Student: The site is a helical surface where greasy side chains lie among acids and amides. How does a nanobody cover the hydrocarbon while satisfying its polar neighbours? The target is an ACAD9/ACADV-like C-terminal domain-containing protein from a Verrucomicrobiota bacterium.

Target sequence: MPVQGDQLRGHARQLGHLIRRFNFAVNRALITYREPILDMQLVQERIANAAMDLFASTCVLSRLDGEIQFARRNGDAAAPDHSAANLFLRQSFRRIRGFLAGLTNNDDKSVLATADSCLVEPHS

Starting nanobody: DVQLQASGGGSVQAGGSLRLSCVASQNLLTFILVGWYRQVPGSQRERVALIFFGNIFYAGSVEGRFTISRDNAKNSIYLQMNNLKPEDSAVYYCRAGGRRTYWGQGTQVTVSS

Structure prediction before any mutation:
Amino acid sequence: MPVQGDQLRGHARQLGHLIRRFNFAVNRALITYREPILDMQLVQERIANAAMDLFASTCVLSRLDGEIQFARRNGDAAAPDHSAANLFLRQSFRRIRGFLAGLTNNDDKSVLATADSCLVEPHS
Amino acid sequence: DVQLQASGGGSVQAGGSLRLSCVASQNLLTFILVGWYRQVPGSQRERVALIFFGNIFYAGSVEGRFTISRDNAKNSIYLQMNNLKPEDSAVYYCRAGGRRTYWGQGTQVTVSS
Repeated sequence: MPVQGDQLRGHARQLGHLIRRFNFAVNRALITYREPILDMQLVQERIANAAMDLFASTCVLSRLDGEIQFARRNGDAAAPDHSAANLFLRQSFRRIRGFLAGLTNNDDKSVLATADSCLVEPHS
Repeated sequence: DVQLQASGGGSVQAGGSLRLSCVASQNLLTFILVGWYRQVPGSQRERVALIFFGNIFYAGSVEGRFTISRDNAKNSIYLQMNNLKPEDSAVYYCRAGGRRTYWGQGTQVTVSS
């Protein structure tokens, strides 16, 4: 499919939407949890992972854009295969959506309670 | 592996000022939470001042007297402590968090009347 510019624009649009969703979700988590968020390591981890994937996706997209522009300027019929970049971006966007959905809707209290129960019982 | 080096503690008379510094071995932009805690012997470590995604939190006992800041270019976190009181005496620890939480070794602050 010779629509590399269309895929680039689609990725850029999705990345922009995810950046806005990230900002909204983090602010909502702050309002929901208030100061206790400072001790909620599982929530903090999800935010950090989403931020890292957003940053990595921005870098991949910027590199892809540069490669497409370089090929256009030089009339290169052997333009690089972008399938790996496209796969990474799809997977990254999926991970980001999962992390953001889990900021306020998660099982953290149950996970922590289960882990505490396991640690208390090893010698009884 | 991230290392945090805290400094700037010392002895000062009540009403005085100190500035604490904490230098990270890794880019501060990889952390979503940075800040300062303190501990008096026999007590639990307590939050003093934290930056969480640009939102600043202060303990009520230090609000208006302490100012937290960061310098991303120097990978440093600062705590400006003004109008110090004897009850501010403690070991101060810097914290950086994200996927993991890291602590500095601490720096002693002693305020005498």

Tutor: Every structure here is a model, and the effects on binding are predictions from scoring those interfaces, with nothing measured. Numbering runs sequentially along each chain, without an antibody scheme. At the start, the binder's CDR1 and CDR2 cover much of the hydrocarbon, its CDR3 makes hydrogen bonds, and its framework R47 forms salt bridges with target E35 and D39.

Student: What does the substitution I32→T do in CDR1?

Tutor: It is a large predicted loss. The isoleucine rests against target Q44, I47 and A48, whereas threonine yields no reliable binding arrangement. A hydroxyl is probably costly to bury against that largely nonpolar surface.

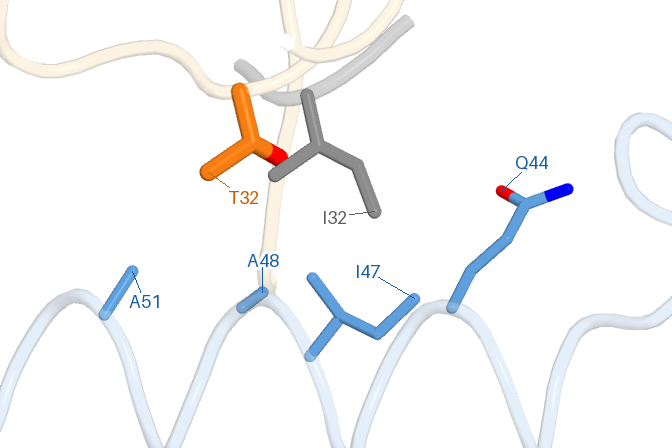
I32→T beside target Q44, I47, A48 and A51, with the old side chain gray, the new one orange and target residues blue. Only one of the repeated predictions is pictured each time, with dashes for its possible hydrogen bonds; some don't hold up in repeat predictions, and the text doesn't count them.

Student: And F53→L, in CDR2?

Tutor: That candidate is superior by the score and becomes the running best. Phenylalanine reaches target F22, V26 and I47, while leucine keeps only I47. Lost contacts do not explain a gain, though the smaller hydrophobic side chain may fit more easily.

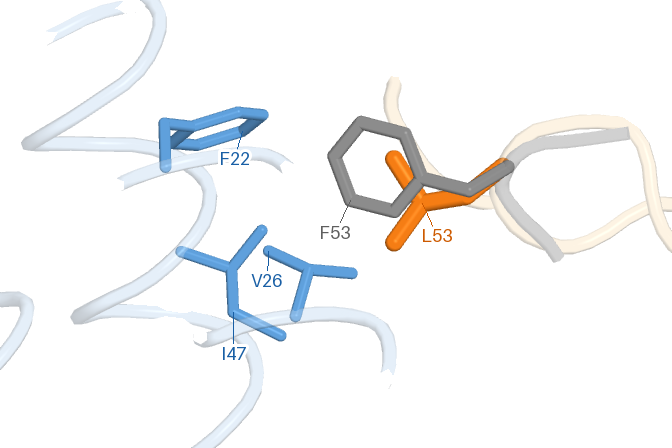
F53→L with target F22, V26 and I47.

Student: What about F52→V + L53→P + R99→H?

Tutor: Together they are predicted to destabilize the complex greatly. In the running best, binder F52 spans target L30, I37, L38 and Q44, binder L53 meets target I47, and CDR3's R99 lies along target A48 and N49. The candidate cannot be placed with confidence, and the blame cannot be divided.

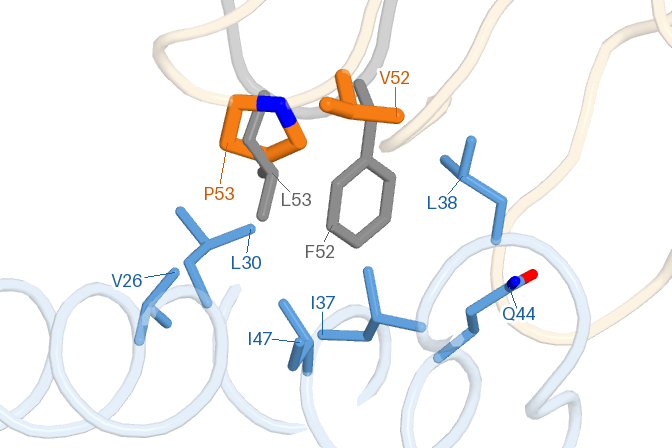
F52→V + L53→P, overlaid on the earlier pose, with target V26, L30, I37, L38, Q44 and I47.

Student: How does I32→V fare?

Tutor: It is about level by the score, so the running best stays. Valine preserves the contacts with target Q44, I47 and A48. It also has nearly the shape of threonine, which suggests that polarity caused the earlier loss here.

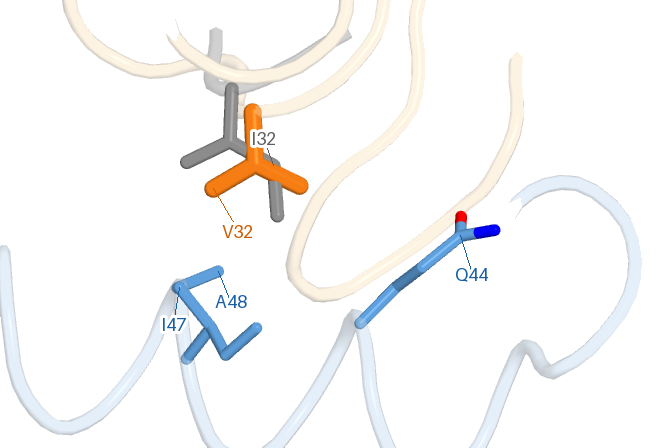
I32→V with target Q44, I47 and A48.

Student: Take F52→N + F57→Y, both in CDR2.

Tutor: The pair is far inferior by the score and has no dependable pose. Binder F52 covers the hydrophobic patch around target L30, I37 and L38, and binder F57 also leans on L38. Both substitutions add polarity there, a plausible cost, but their effects are not separated.

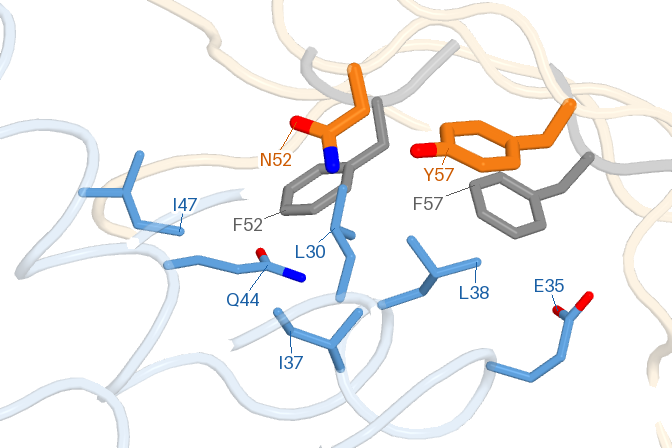
F52→N + F57→Y with target L30, E35, I37, L38, Q44 and I47.

Student: What happens with I32→S?

Tutor: A large loss is predicted, with no trustworthy placement. Serine offers target Q44, I47 and A48 a hydroxyl and little hydrocarbon. Alongside threonine and valine, this points to a need for a nonpolar side chain.

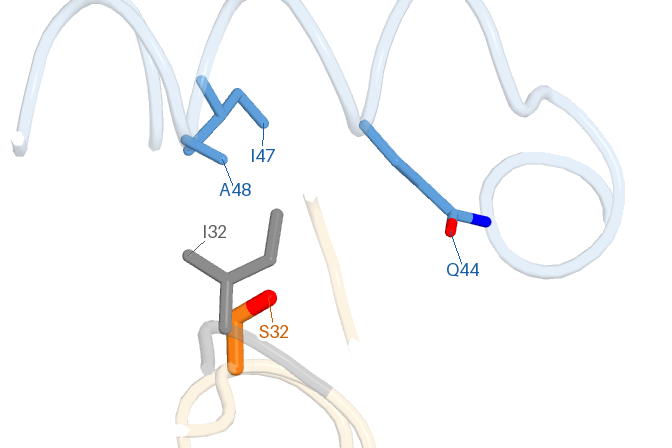
I32→S with target Q44, I47 and A48.

Student: And F52→R + F57→L?

Tutor: This candidate is predicted to destabilize the complex severely, and its pose is uncertain. Both binder rings adjoining target L38 disappear. Arginine would bring charge to a greasy patch and leucine offers less surface, so either could contribute.

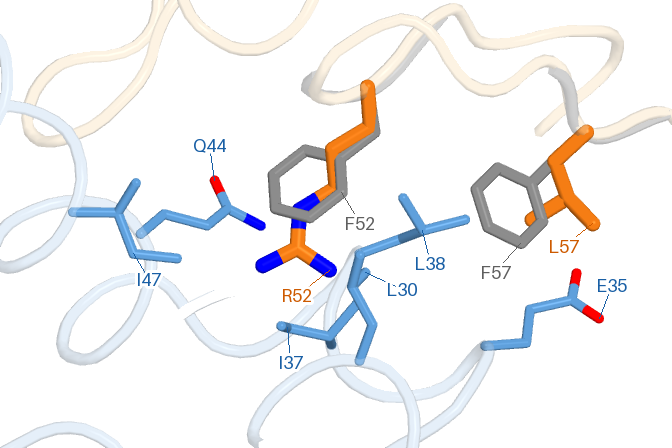
F52→R + F57→L, overlaid on the earlier pose, with target L30, E35, I37, L38, Q44 and I47.

Student: What comes of I32→V + T101→H?

Tutor: A predicted gain, and both enter the running best. Valine keeps the isoleucine's contacts. In CDR3, threonine's hydrogen bond to target Q41 gives way to a histidine lying against target Q41, Q44 and E45. Since valine alone makes little difference, histidine probably supplies the gain, its polar ring suiting these amide and acid groups.

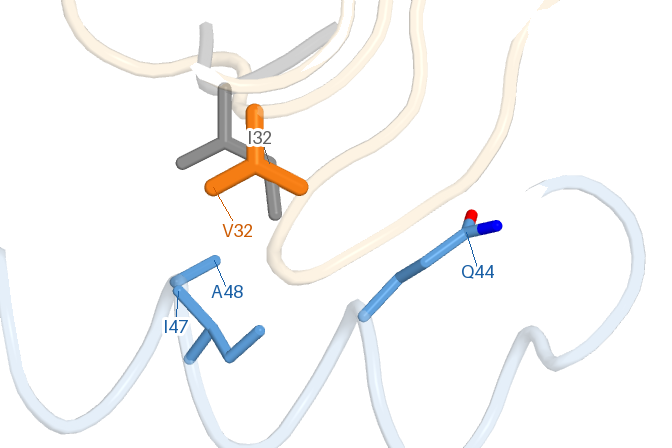
I32→V with target Q44, I47 and A48.

Student: How about F52→P + N55→S?

Tutor: By the score it is far inferior, and no convincing pose emerges. In CDR2, binder N55 only grazes target L30, while binder F52 covers the hydrophobic patch. Proline removes that ring and constrains the backbone, making it the likelier cause, though this is not isolated.

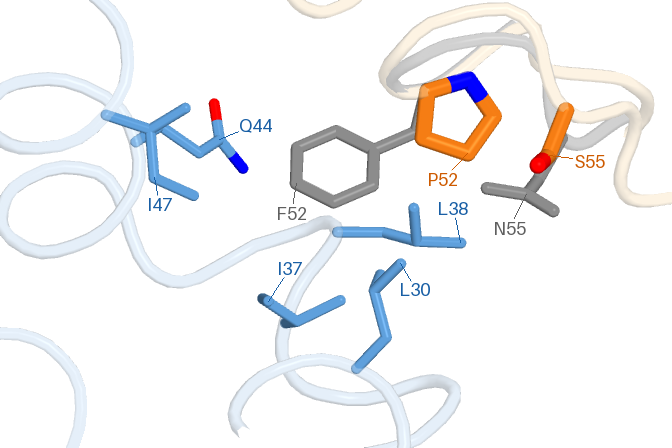
F52→P + N55→S with target L30, I37, L38, Q44 and I47.

Student: What does R100→G do in CDR3?

Tutor: The prediction is essentially unchanged, and the running best stands. Neither arginine nor glycine makes a lasting target contact, so this side chain seems dispensable. Binder F52 loses its contact with target Q44 at no evident cost.

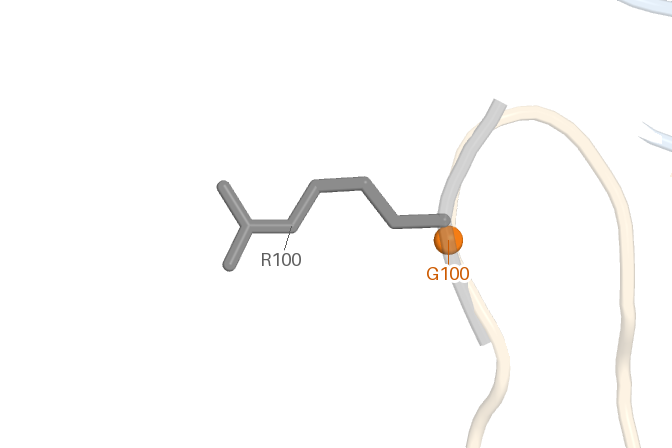
R100→G, with no target residue near enough to be drawn.

Student: Consider F52→W + L53→A + R95→N.

Tutor: That is a large predicted loss. Tryptophan retains target L30, I37 and L38, trading Q44 for V26 and I47. Alanine gives up I47 and just brushes V26, while asparagine drops the faint contacts of CDR3's R95. Binder N55 and F57 gain target L30, but binder R99 loses target A48, and binder H101 loses target Q41 and Q44. Extra hydrophobic coverage may therefore come at the expense of CDR3's fit.

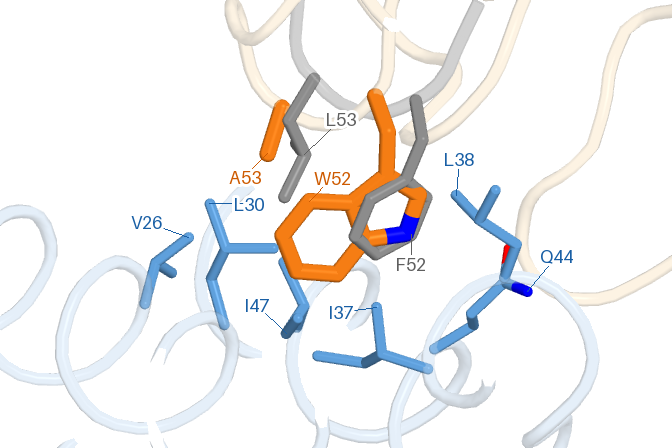
F52→W + L53→A with target V26, L30, I37, L38, Q44 and I47.

Student: And V32→A + L50→M + G98→S?

Tutor: They are predicted to destabilize the complex greatly, leaving no reliable pose. Binder V32 sits against target Q44, I47 and A48, CDR2's L50 against target L38, and CDR3's G98 close to target Q44, E45 and A48. Alanine may underfill its spot or serine crowd the helix, and methionine cannot be excluded.

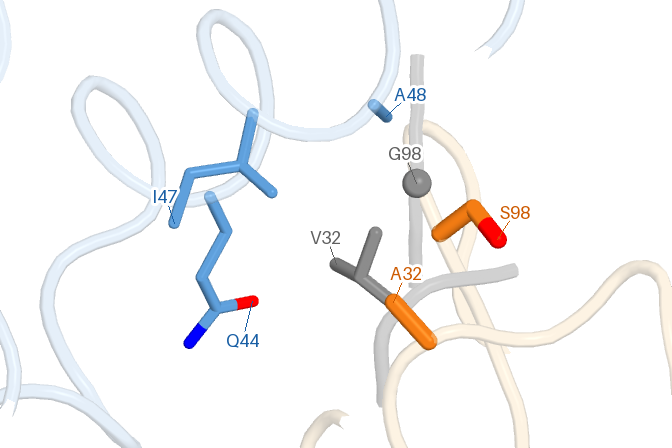
V32→A + G98→S with target Q44, I47 and A48.

Student: What of V32→N + F52→L + R95→P?

Tutor: It scores as far inferior and cannot be positioned confidently. Asparagine brings polarity toward target I47 and A48, leucine shrinks the cover over target L30, I37 and L38, and proline may distort the base of CDR3. Any of them could be responsible.

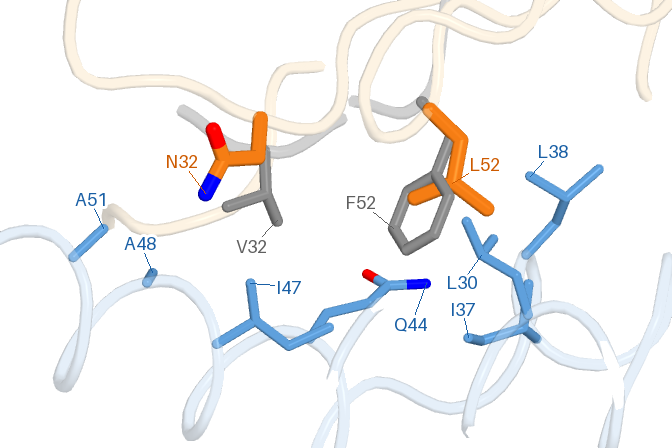
V32→N + F52→L, overlaid on the earlier pose, with target L30, I37, L38, Q44, I47, A48 and A51.

Student: How does G54→S + G97→S + R100→G fare?

Tutor: It is predicted to stabilize the complex, and all three join the running best. Binder S97 now lightly touches target Q44, while positions 54 and 100 still have no regular partner. Binder L53 gains target V26, and binder F52 and H101 lose target Q44. These shifts explain little. R100→G is neutral alone, so perhaps one or both serines favor a useful loop shape.

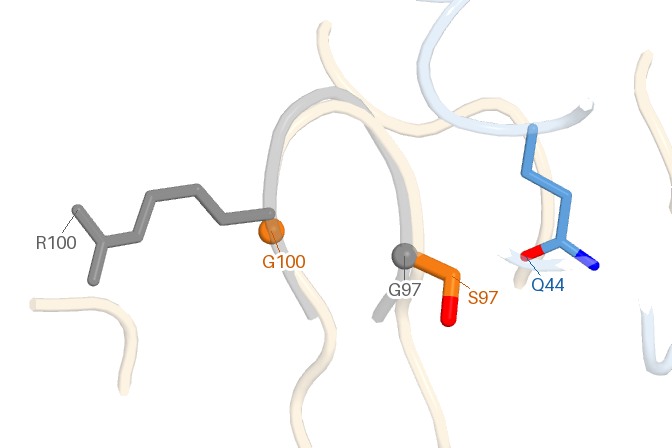
G97→S + R100→G with target Q44.

Student: What about L33→Q + S97→I?

Tutor: The predicted loss is large. CDR1's L33 only skims target L38 and Q44, whereas glutamine hydrogen-bonds to the L38 backbone and to Q44. Isoleucine presses against Q44 too, and binder F52 regains it. However, binder R47, L53 and R99 lose their packing with target E35, V26 and A48, respectively. Filling the space near Q44 may unseat the surrounding interface.

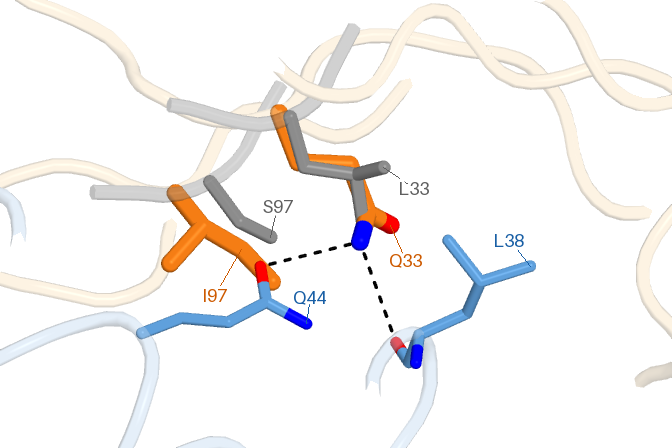
L33→Q + S97→I with target L38 and Q44.

Student: And L50→W?

Tutor: It is inferior by the score. Tryptophan meets target L38 as leucine does. Binder F52 gains target I47 and binder S97 hydrogen-bonds to target Q44, but binder F57 loses target L38 and binder H101 its packing with target E45. The bulky ring probably displaces its neighbours.

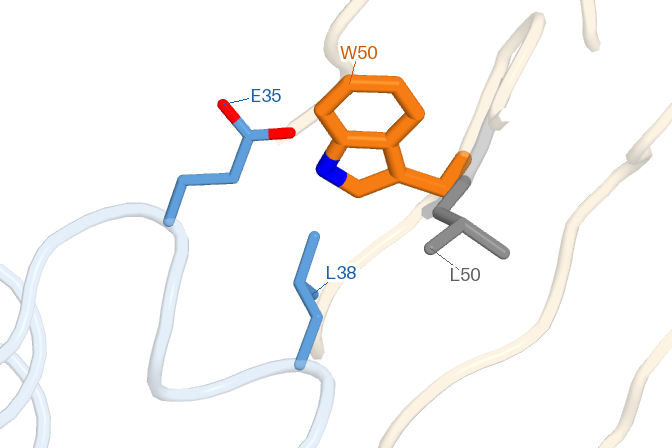
L50→W with target E35 and L38.

Student: What does F57→I + G98→T + H101→T do?

Tutor: It brings a large predicted loss, with no credible pose. It removes the binder ring lying against target E35 and L38, and adds bulk where glycine approaches the helix. It also discards the histidine, which in the running best contacts target Q41 and hydrogen-bonds to target E45. The individual costs are unknown.

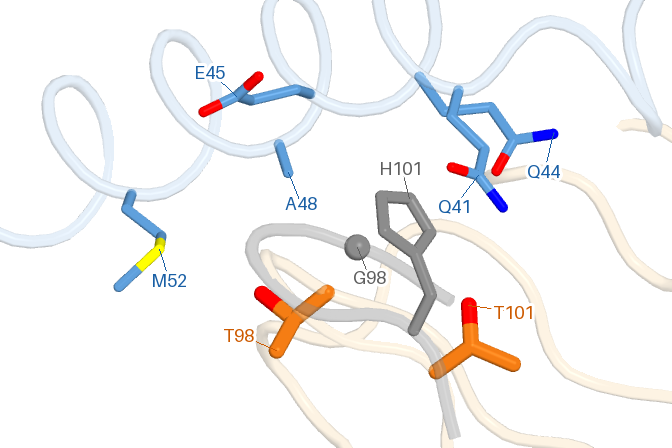
G98→T + H101→T with target Q41, Q44, E45, A48 and M52.

Student: Which design comes out best overall?

Tutor: The one carrying I32→V + F53→L + G54→S + G97→S + R100→G + T101→H. It is far superior to the start by the score, and its interface is modelled with confidence.

Final nanobody: DVQLQASGGGSVQAGGSLRLSCVASQNLLTFVLVGWYRQVPGSQRERVALIFLSNIFYAGSVEGRFTISRDNAKNSIYLQMNNLKPEDSAVYYCRASGRGHYWGQGTQVTVSS

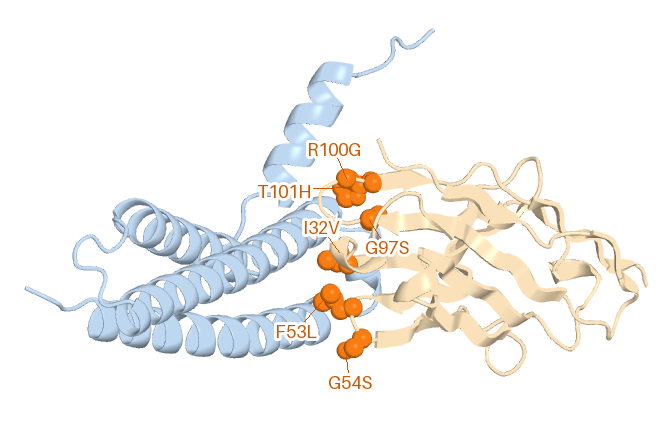
The whole final complex, with the target pale blue, the binder pale orange and side chains that differ from the start as orange spheres.

Student: So what does this target want from a binder?

Tutor: The predictions favor closely fitted hydrocarbon with polar partners alongside. Binder position 32 needs valine or isoleucine against target Q44, I47 and A48. Leucine is preferred to phenylalanine at binder 53, beside target V26 and I47. Binder L50, F52 and F57 surround target L38, with F52 extending to L30 and I37. Every candidate replacing either phenylalanine fares much worse, although always with other substitutions present.

On the polar side, the favored design has binder H101 against target Q41 and E45, binder R99 hydrogen-bonded to target N49, and binder R47 paired with target E35 and D39, though R47 is never varied.

The predictions argue against polar side chains at binder 32 and tryptophan at 50 and, more tentatively, against bulk at 97 or 98. They also disfavor new local contacts that come at the cost of the fit elsewhere.